Designing a minibinder against an IclR family regulator

The target was an IclR family transcriptional regulator from Bradyrhizobium, possibly a single domain of it. Its binding site combined an exposed strand edge with neighbouring loops and the end of a helix.

Target sequence: NQVPELALARPRPSRLLIAANPSLQRASAEIGDTLFLTVRTGNDTLCVDRRIGVYPIQVLSIEIGARRPLGVSSAGVAILAAMPAQDARKIVTANEKRFEAYQTDVAAVISHVTTARRRGYNMREIGLVQGTKSISTWIKTPDGQPAAAITVSAVRTRLGPRREQEVAEILLREARIIEQAIRG

Starting binder, 70 residues: DDDDDDDDDDRLIRIAEELLRIFARKWRASGASVAIERRYVVVNGRRYLLIFRLEPDGRVILFIIPLDPQ

Predicted complex (target, then binder):
Amino acid sequence: NQVPELALARPRPSRLLIAANPSLQRASAEIGDTLFLTVRTGNDTLCVDRRIGVYPIQVLSIEIGARRPLGVSSAGVAILAAMPAQDARKIVTANEKRFEAYQTDVAAVISHVTTARRRGYNMREIGLVQGTKSISTWIKTPDGQPAAAITVSAVRTRLGPRREQEVAEILLREARIIEQAIRG
Amino acid sequence: DDDDDDDDDDRLIRIAEELLRIFARKWRASGASVAIERRYVVVNGRRYLLIFRLEPDGRVILFIIPLDPQ
């Protein structure tokens, strides 16, 4: 067996990935734009799944395996919004020096977190790809921790106010289904 | 027309949509069944890869990929 390299080359499904699969399939088919599943790892997000939709223009803003500081991405803001404000502030402060590279700062991140907490989802007006938007909501593990987020990215004109609400409702519905599926 | 003030914010998408129409027309006229085009573009100082792919079912799909570190 050759085989340490082969063993390392095949990532194992996590409980989250298995639980999320039916929801990602449904949401991808229903929405038609690129979906991302992102997990929290320490003070970062990590993209663990991506589903390409059927709309002729697909925004591939991040790839599986990409890491970002919590606070700089739509998904990370959603995860921060789902934790107690004191805990979110500690993480945002710890990441402060990393924000300049993403053209943001602590005040902007806290403002986005506050809005997302009230709204139940986060929307980023300007995506990593110019002319695109992203919508994210959080997924909690059974212990109540916001461990992940589900995200849609699309050309900005596809996400006007009405469609933003429709997409957010789909993501919220599926996030709840994923949370229940994690419980088993 | 009315959208000129927003041109820089949407320039990448407008370029991408125009190229999509051009390649779709070209491939339809030629009868191609499988095709791919790649374009590297710089918009507002940022680099992107645009991949245009003719799918087996006849659709042309565009993938927009940022190339600069983020």

The binder's third strand paired with the target's edge, Leu62 and Ile64 making backbone hydrogen bonds along target Pro56, Gln58 and Leu60. Nonpolar binder side chains covered target Ile52, Ile57 and Leu60, while binder Asp10 formed a salt bridge with target Arg156. All structures and binding changes described here were computational predictions, not observations.

Step 1, Ile13Ala/Asn44Asp, ranked better than the start and became the current lead. In the binder's first helix, the smaller Ala13 kept contact with target Val155 and exchanged Gly131 for Thr157. Loop residue 44 gave up its hydrogen bond to target Gln130 and lay against Val129. The pose shifted, bringing binder Ile64 to target Val59 and breaking the Asp10 salt bridge. Neither mutation could be credited alone.

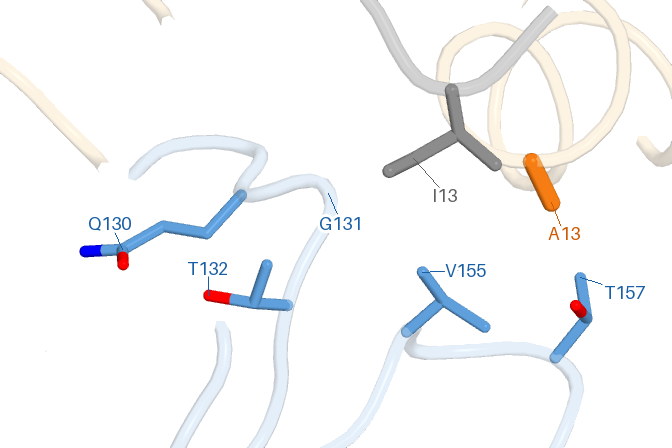
Ile13Ala near target Gly131, Val155 and Thr157, with the old side chain gray, the new one orange and target residues blue. Only one of the repeated predictions is pictured each time, with dashes for its possible hydrogen bonds; the description keeps to bonds found in a majority of the models.

Step 2, Asp9Arg, left predicted affinity about the same and was not kept. In the loop before the helix, aspartate had rested against target Arg156. Arginine added a salt bridge to target Glu125 and a backbone hydrogen bond to Arg156, and binder Asp10 regained its bridge. The new positive charge also sat near Arg156, which may have offset these gains.

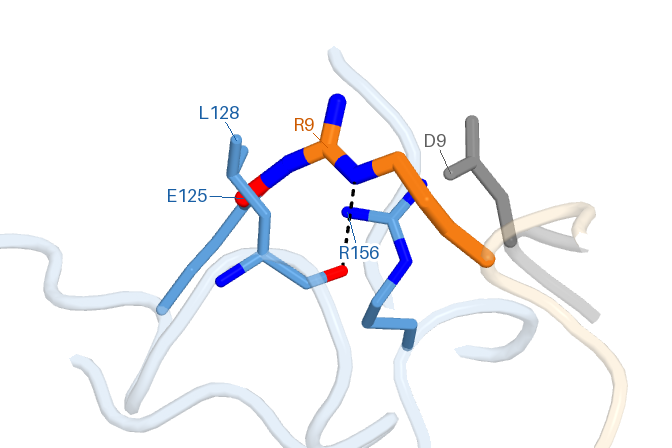
Asp9Arg with target Glu125, Leu128 and Arg156.

Step 3, Glu17Asp/Ile61Ala/Gln70Met, ranked far worse. Binder Glu17 in the helix and Ile61 in the third strand had only grazed the target's edge, while Gln70 in the tail made a backbone hydrogen bond to target Arg68. The variant could not be placed reliably, and these light contacts did not explain so large a loss.

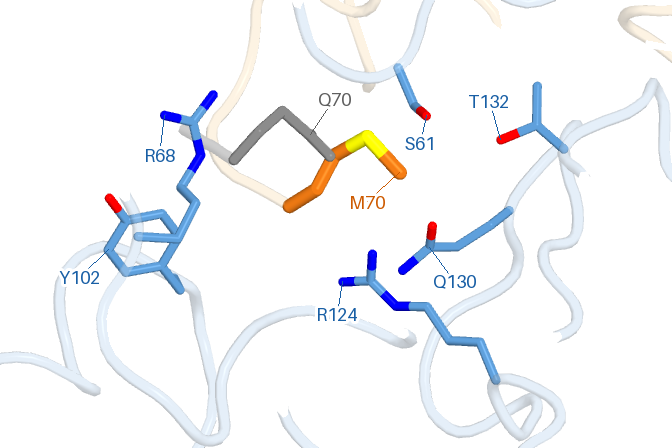
Gln70Met laid onto the earlier pose, near target Ser61, Arg68 and Tyr102.

Step 4, Asp9Arg/Ala13Pro/Pro69Val, was predicted to strengthen binding and became the current lead. In a shifted pose, Arg9 bridged to target Glu125 and paired its backbone with Gly131. Pro13 sat against target Gly131 and Val155, and Val69 reached target Leu128, where proline had only brushed Ala101 and Tyr102. The backbones of binder Asp8 and Arg11 gained hydrogen bonds to target Gln130, and the Asp10 bridge returned. Proline often suits the start of a helix and may have organized this segment, although its contribution was not isolated.

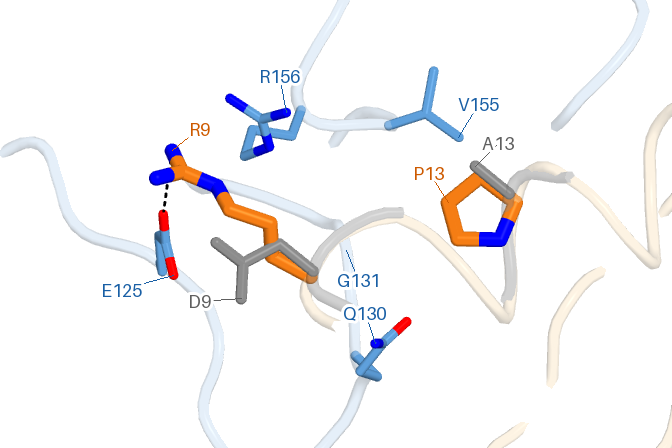
Asp9Arg and Ala13Pro near target Glu125, Gly131, Val155 and Arg156, with the old binder laid onto the new pose.

With Arg11Tyr/Arg46His/Arg59Thr in step 5, predicted affinity was far lower. Helix residue 11 lost its backbone bond to target Gln130, second-strand residue 46 loosened its contact with target Leu128, and third-strand residue 59 left target Val54, which it had only skimmed. Backbone bonds from binder residues 8, 9 and 12 also vanished, suggesting a weaker hold on the target's Gln130 loop.

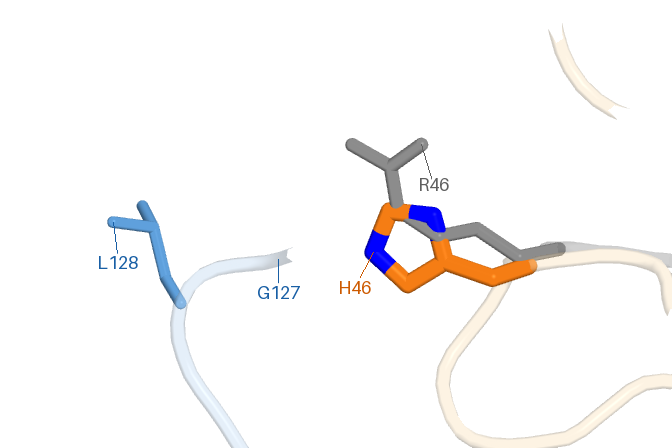
Arg46His near target Gly127 and Leu128, with the old binder laid onto the new pose.

Step 6, Arg11Lys/Glu17Arg/Gln70Glu, was far inferior by the score. Lys11 preserved the backbone bond to target Gln130, and residue 70 remained peripheral. Binder residue 17 traded contact with target Ile57 for a hydrogen bond to Thr157. Uncovering Ile57 or reversing the charge may have been costly, but the three effects could not be separated.

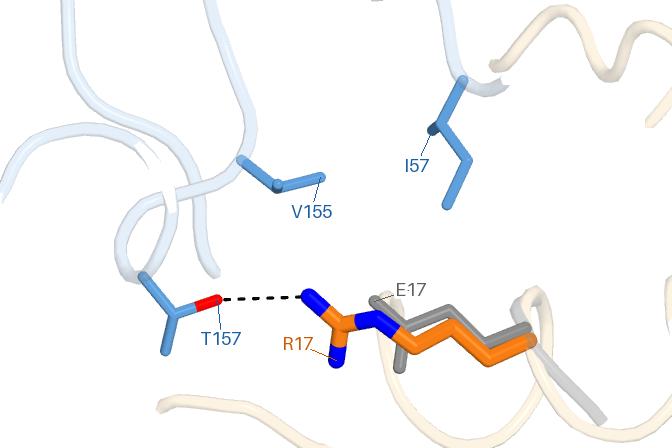
Glu17Arg with target Ile57, Val155 and Thr157.

In step 7, Phe63Leu alone was predicted to diminish binding greatly. On the pairing strand, leucine touched the same target residues as phenylalanine: Ile52, Gln58 and Leu60. The broad aromatic ring probably covered this patch more fully. Farther away, binder residues 8, 9 and 11 lost their backbone bonds to target Gln130 and Gly131.

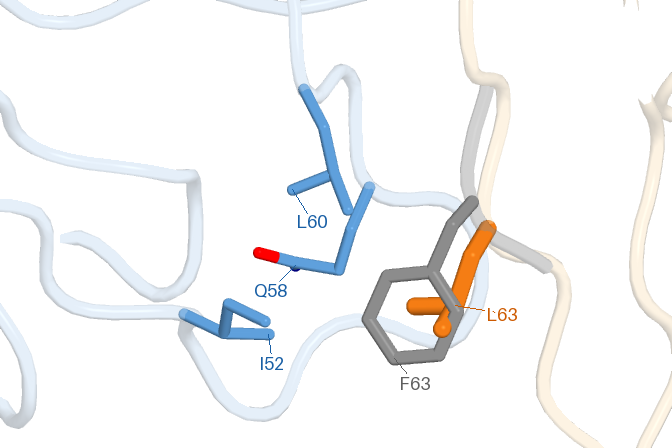
Phe63Leu with target Ile52, Gln58 and Leu60.

Step 8, Ala24Arg, ranked worse. This helix position had made no lasting target contact, and the long arginine only just reached target Pro56. Binder Leu20 gained contact with target Ile57, but the backbone bonds from binder residues 8, 9 and 11 disappeared again. A mutation outside the interface had apparently changed how the helix sat.

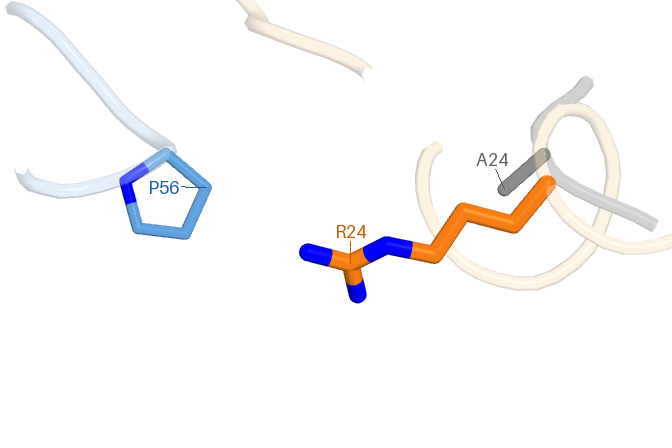
Ala24Arg with target Pro56.

Ile64Leu/Val69Thr, in step 9, was predicted to weaken binding. Leu64 maintained the strand pairing but lost contact with target Ile57. The polar Thr69 left target Leu128 and made a backbone bond to Arg68, while binder residues 8, 9 and 11 lost theirs. Isoleucine branches close to the backbone and favors strands, so its isomer may have fitted less well.

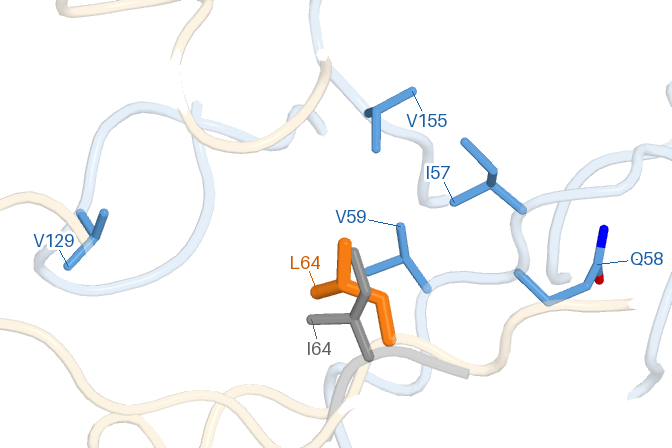
Ile64Leu with target Ile57, Gln58, Val59, Val129 and Val155.

Step 10, Asp10His/Leu12Val, gave much lower predicted affinity. Histidine replaced the salt bridge to target Arg156 with a hydrogen bond, probably a poorer match for a positive side chain. In the helix, Val12 lost leucine's backbone bond and close contact with target Gln130. Binder Arg11 and Val43 also let go of that glutamine.

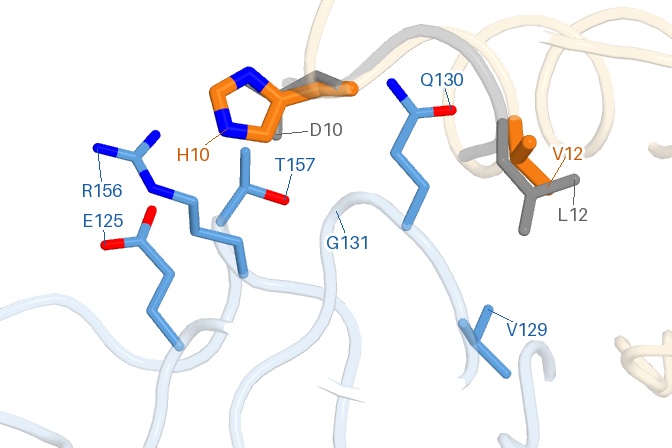
Asp10His and Leu12Val near target Gln130, Gly131 and Arg156.

Step 11, Arg9Leu/Val43Asn/Ile64Gln, ranked far worse, and no dependable pose emerged. The mutations removed the charge that had paired with target Glu125 and put polar amides where first-strand Val43 had met target Gln130 and Ile64 had met target Ile57. Burying an amide against a nonpolar surface is generally costly, which offered one possible explanation.

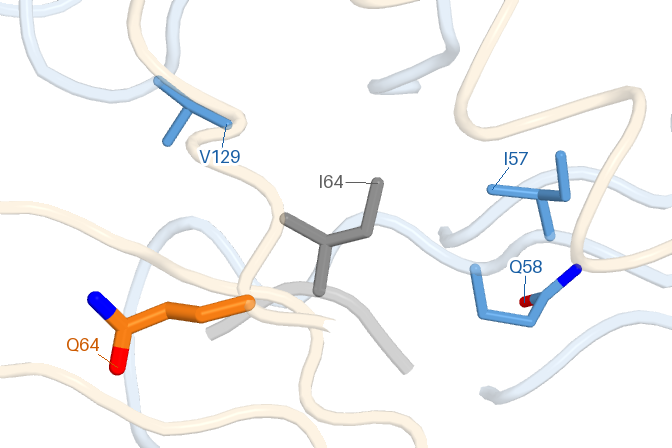
Ile64Gln laid onto the earlier pose, with target Ile57, Gln58 and Val129.

In step 12, Asp44Ser/Arg46Asp/Ile64Gln was predicted to weaken binding sharply, again with an uncertain placement. Binder Asp44 had been marginal, but Arg46 had lain against target Leu128 and was now short and oppositely charged. Sharing Ile64Gln with the previous step made that mutation a suspect without isolating it.

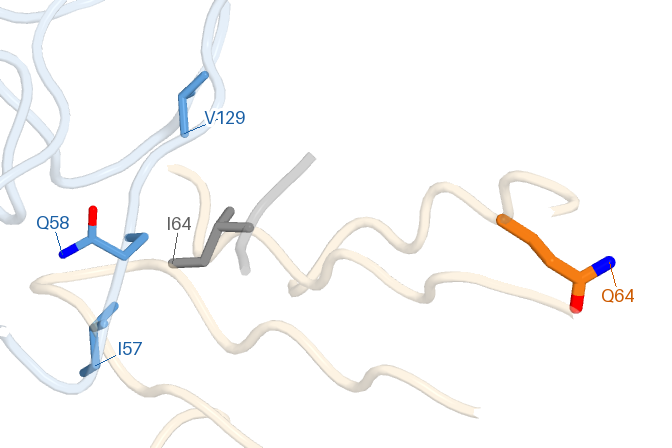
Target Ile57, Gln58 and Val129 around Ile64Gln, with this variant laid onto the earlier pose.

Step 13, Arg11Tyr/Arg46Gln, was much inferior by the score. Neither new residue held a lasting contact, whereas the arginines had engaged target Gln130 and Leu128. Binder Tyr48 also lost its hydrogen bond to the Leu128 backbone. Arginine's long side chain can serve as a packing surface, which glutamine may have been too short to supply at position 46.

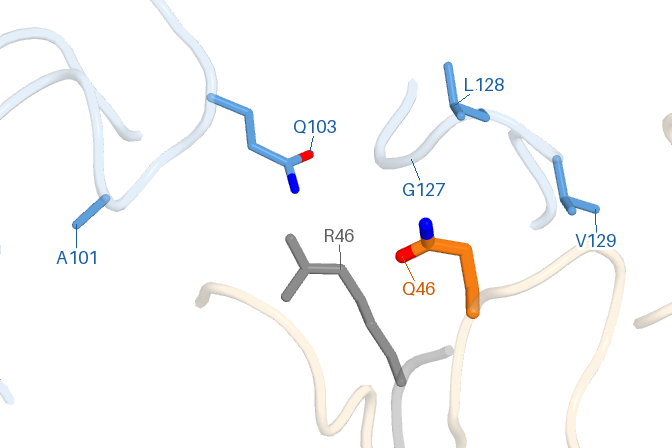
Arg46Gln near target Gln103, Gly127 and Leu128.

Predicted affinity was far lower for Arg9Tyr/Asp10Lys/Phe63Met in step 14. The salt bridges to target Glu125 and Arg156 were gone, leaving Tyr9 against target Arg156 and Lys10 against Thr157. Met63 retained target Leu60 but lost Ile52 and Gln58. Several backbone bonds to target Gln130 also broke, so both polar and nonpolar losses probably contributed.

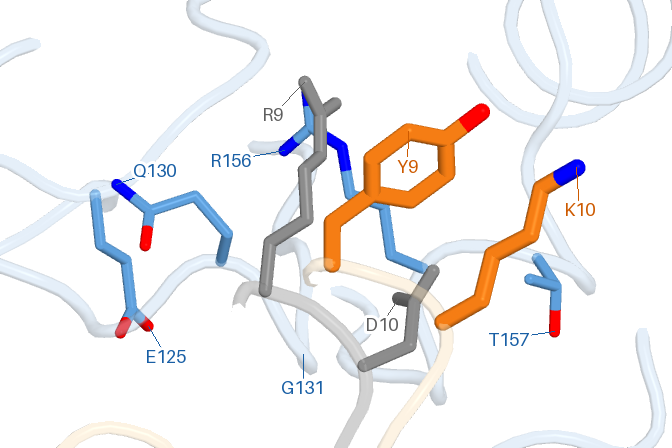
Arg9Tyr and Asp10Lys near target Glu125, Arg156 and Thr157.

Step 15, Leu62Val, was predicted to boost binding and replaced the step 4 design as the current lead. Like leucine, valine made backbone bonds with target Pro56 and Gln58 and rested on Ile57, so the contacts did not explain the gain. Its compact shape and preference for strands may together have suited the pairing.

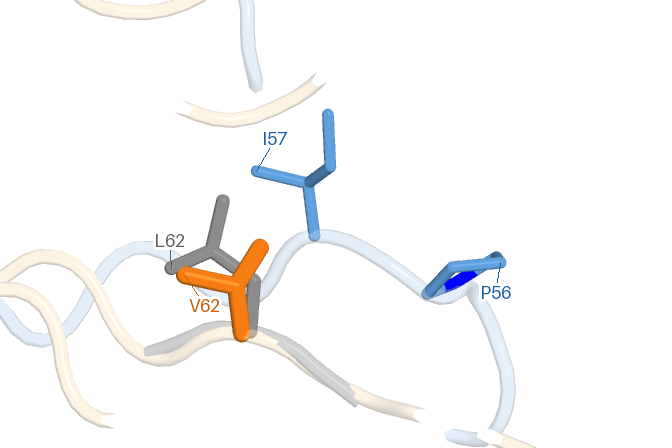
Leu62Val with target Pro56 and Ile57.

Step 16, Asp10Ser/Glu17Asp/Val62Ile, ranked far worse. Ser10 could not form the salt bridge to target Arg156, and the shorter Asp17 no longer reached target Ile57. Ile62 reproduced valine's contacts, making the other mutations likelier causes, although its extra bulk could not be excluded.

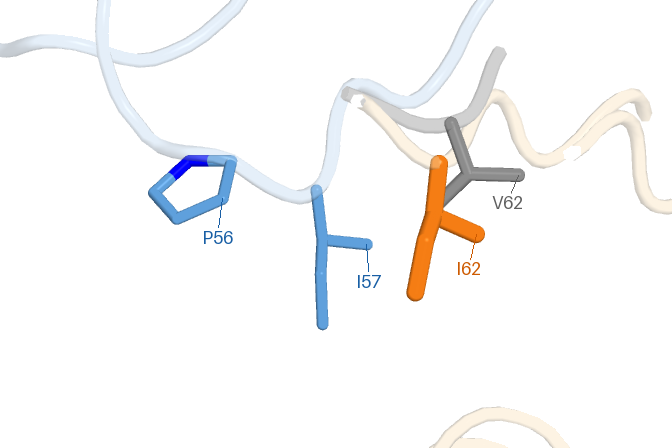
Val62Ile with target Pro56 and Ile57.

Ile61Arg/Val62Phe, in step 17, was predicted to diminish binding greatly. Binder Ile61 had covered target Pro56, and Val62 had covered Ile57. A charge beside a bulky ring may have disrupted the strand pairing, but the modelled placement was too uncertain to show this.

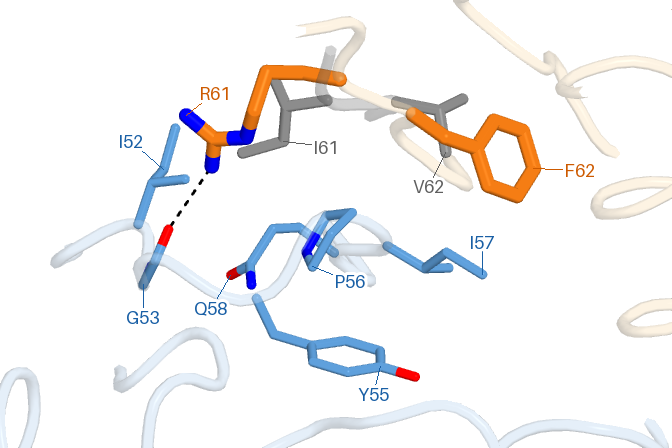
Ile61Arg and Val62Phe near target Tyr55, Pro56, Ile57 and Gln58.

Step 18, Leu20Val/Arg46Pro/Ile65Val, was far inferior by the score and yielded no trustworthy pose. In the current lead, helix residue Leu20 only grazed target Pro56, Arg46 hydrogen-bonded to target Gln103 and lay against Leu128, and Ile65 covered target Leu60. Proline lacks a backbone NH and may have damaged the second strand, besides removing arginine's reach.

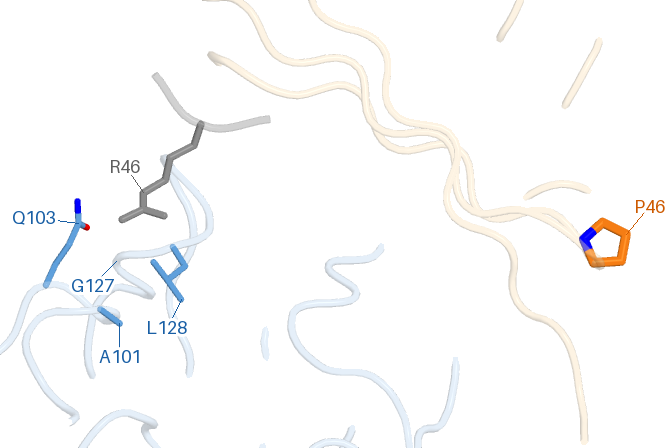
Arg46Pro laid onto the earlier pose, near target Gln103 and Leu128.

The best design overall came from step 15. It carried Asp9Arg/Ile13Pro/Asn44Asp/Leu62Val/Pro69Val relative to the start, ranked far better than that design, and had a confidently predicted interface.

Final binder: DDDDDDDDRDRLPRIAEELLRIFARKWRASGASVAIERRYVVVDGRRYLLIFRLEPDGRVIVFIIPLDVQ

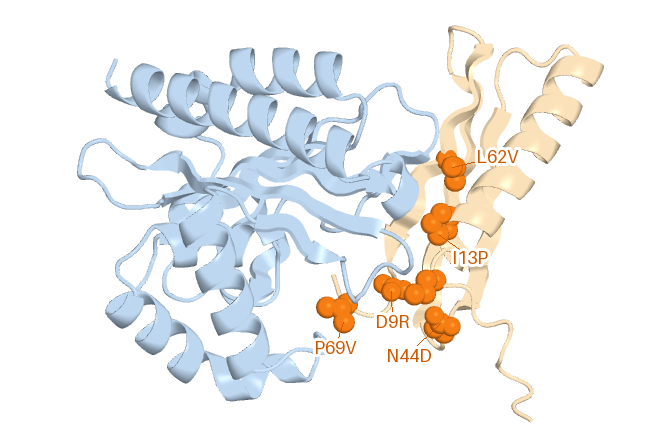
The final complex, with the target pale blue, the binder pale orange and side chains that differ from the start as orange spheres.

The predictions favored a nonpolar binder strand at positions 61 to 65, paired with the target from Pro56 to Leu60. Single mutations gave the clearest evidence: valine over leucine at 62, against target Ile57, and phenylalanine over leucine at 63, across target Ile52, Gln58 and Leu60. Isoleucine at 64 was supported only by combined mutations.

Around that strand, the favored designs held the target's Gln130 loop through the backbone of binder residues 8 to 12, followed by proline at 13. They matched binder Asp10 to target Arg156 and binder Arg9 to target Glu125, although Arg9 alone brought no gain. They also kept Glu17 within reach of target Ile57, and the long Arg46 and nonpolar Val69 beside target Leu128. The predictions disfavored arginine at 24 and, with less certain attribution, polar or charged residues in the pairing strand, a large ring at 62, loss of the acid at 10, tyrosine at 11 and shorter side chains at 17 or 46.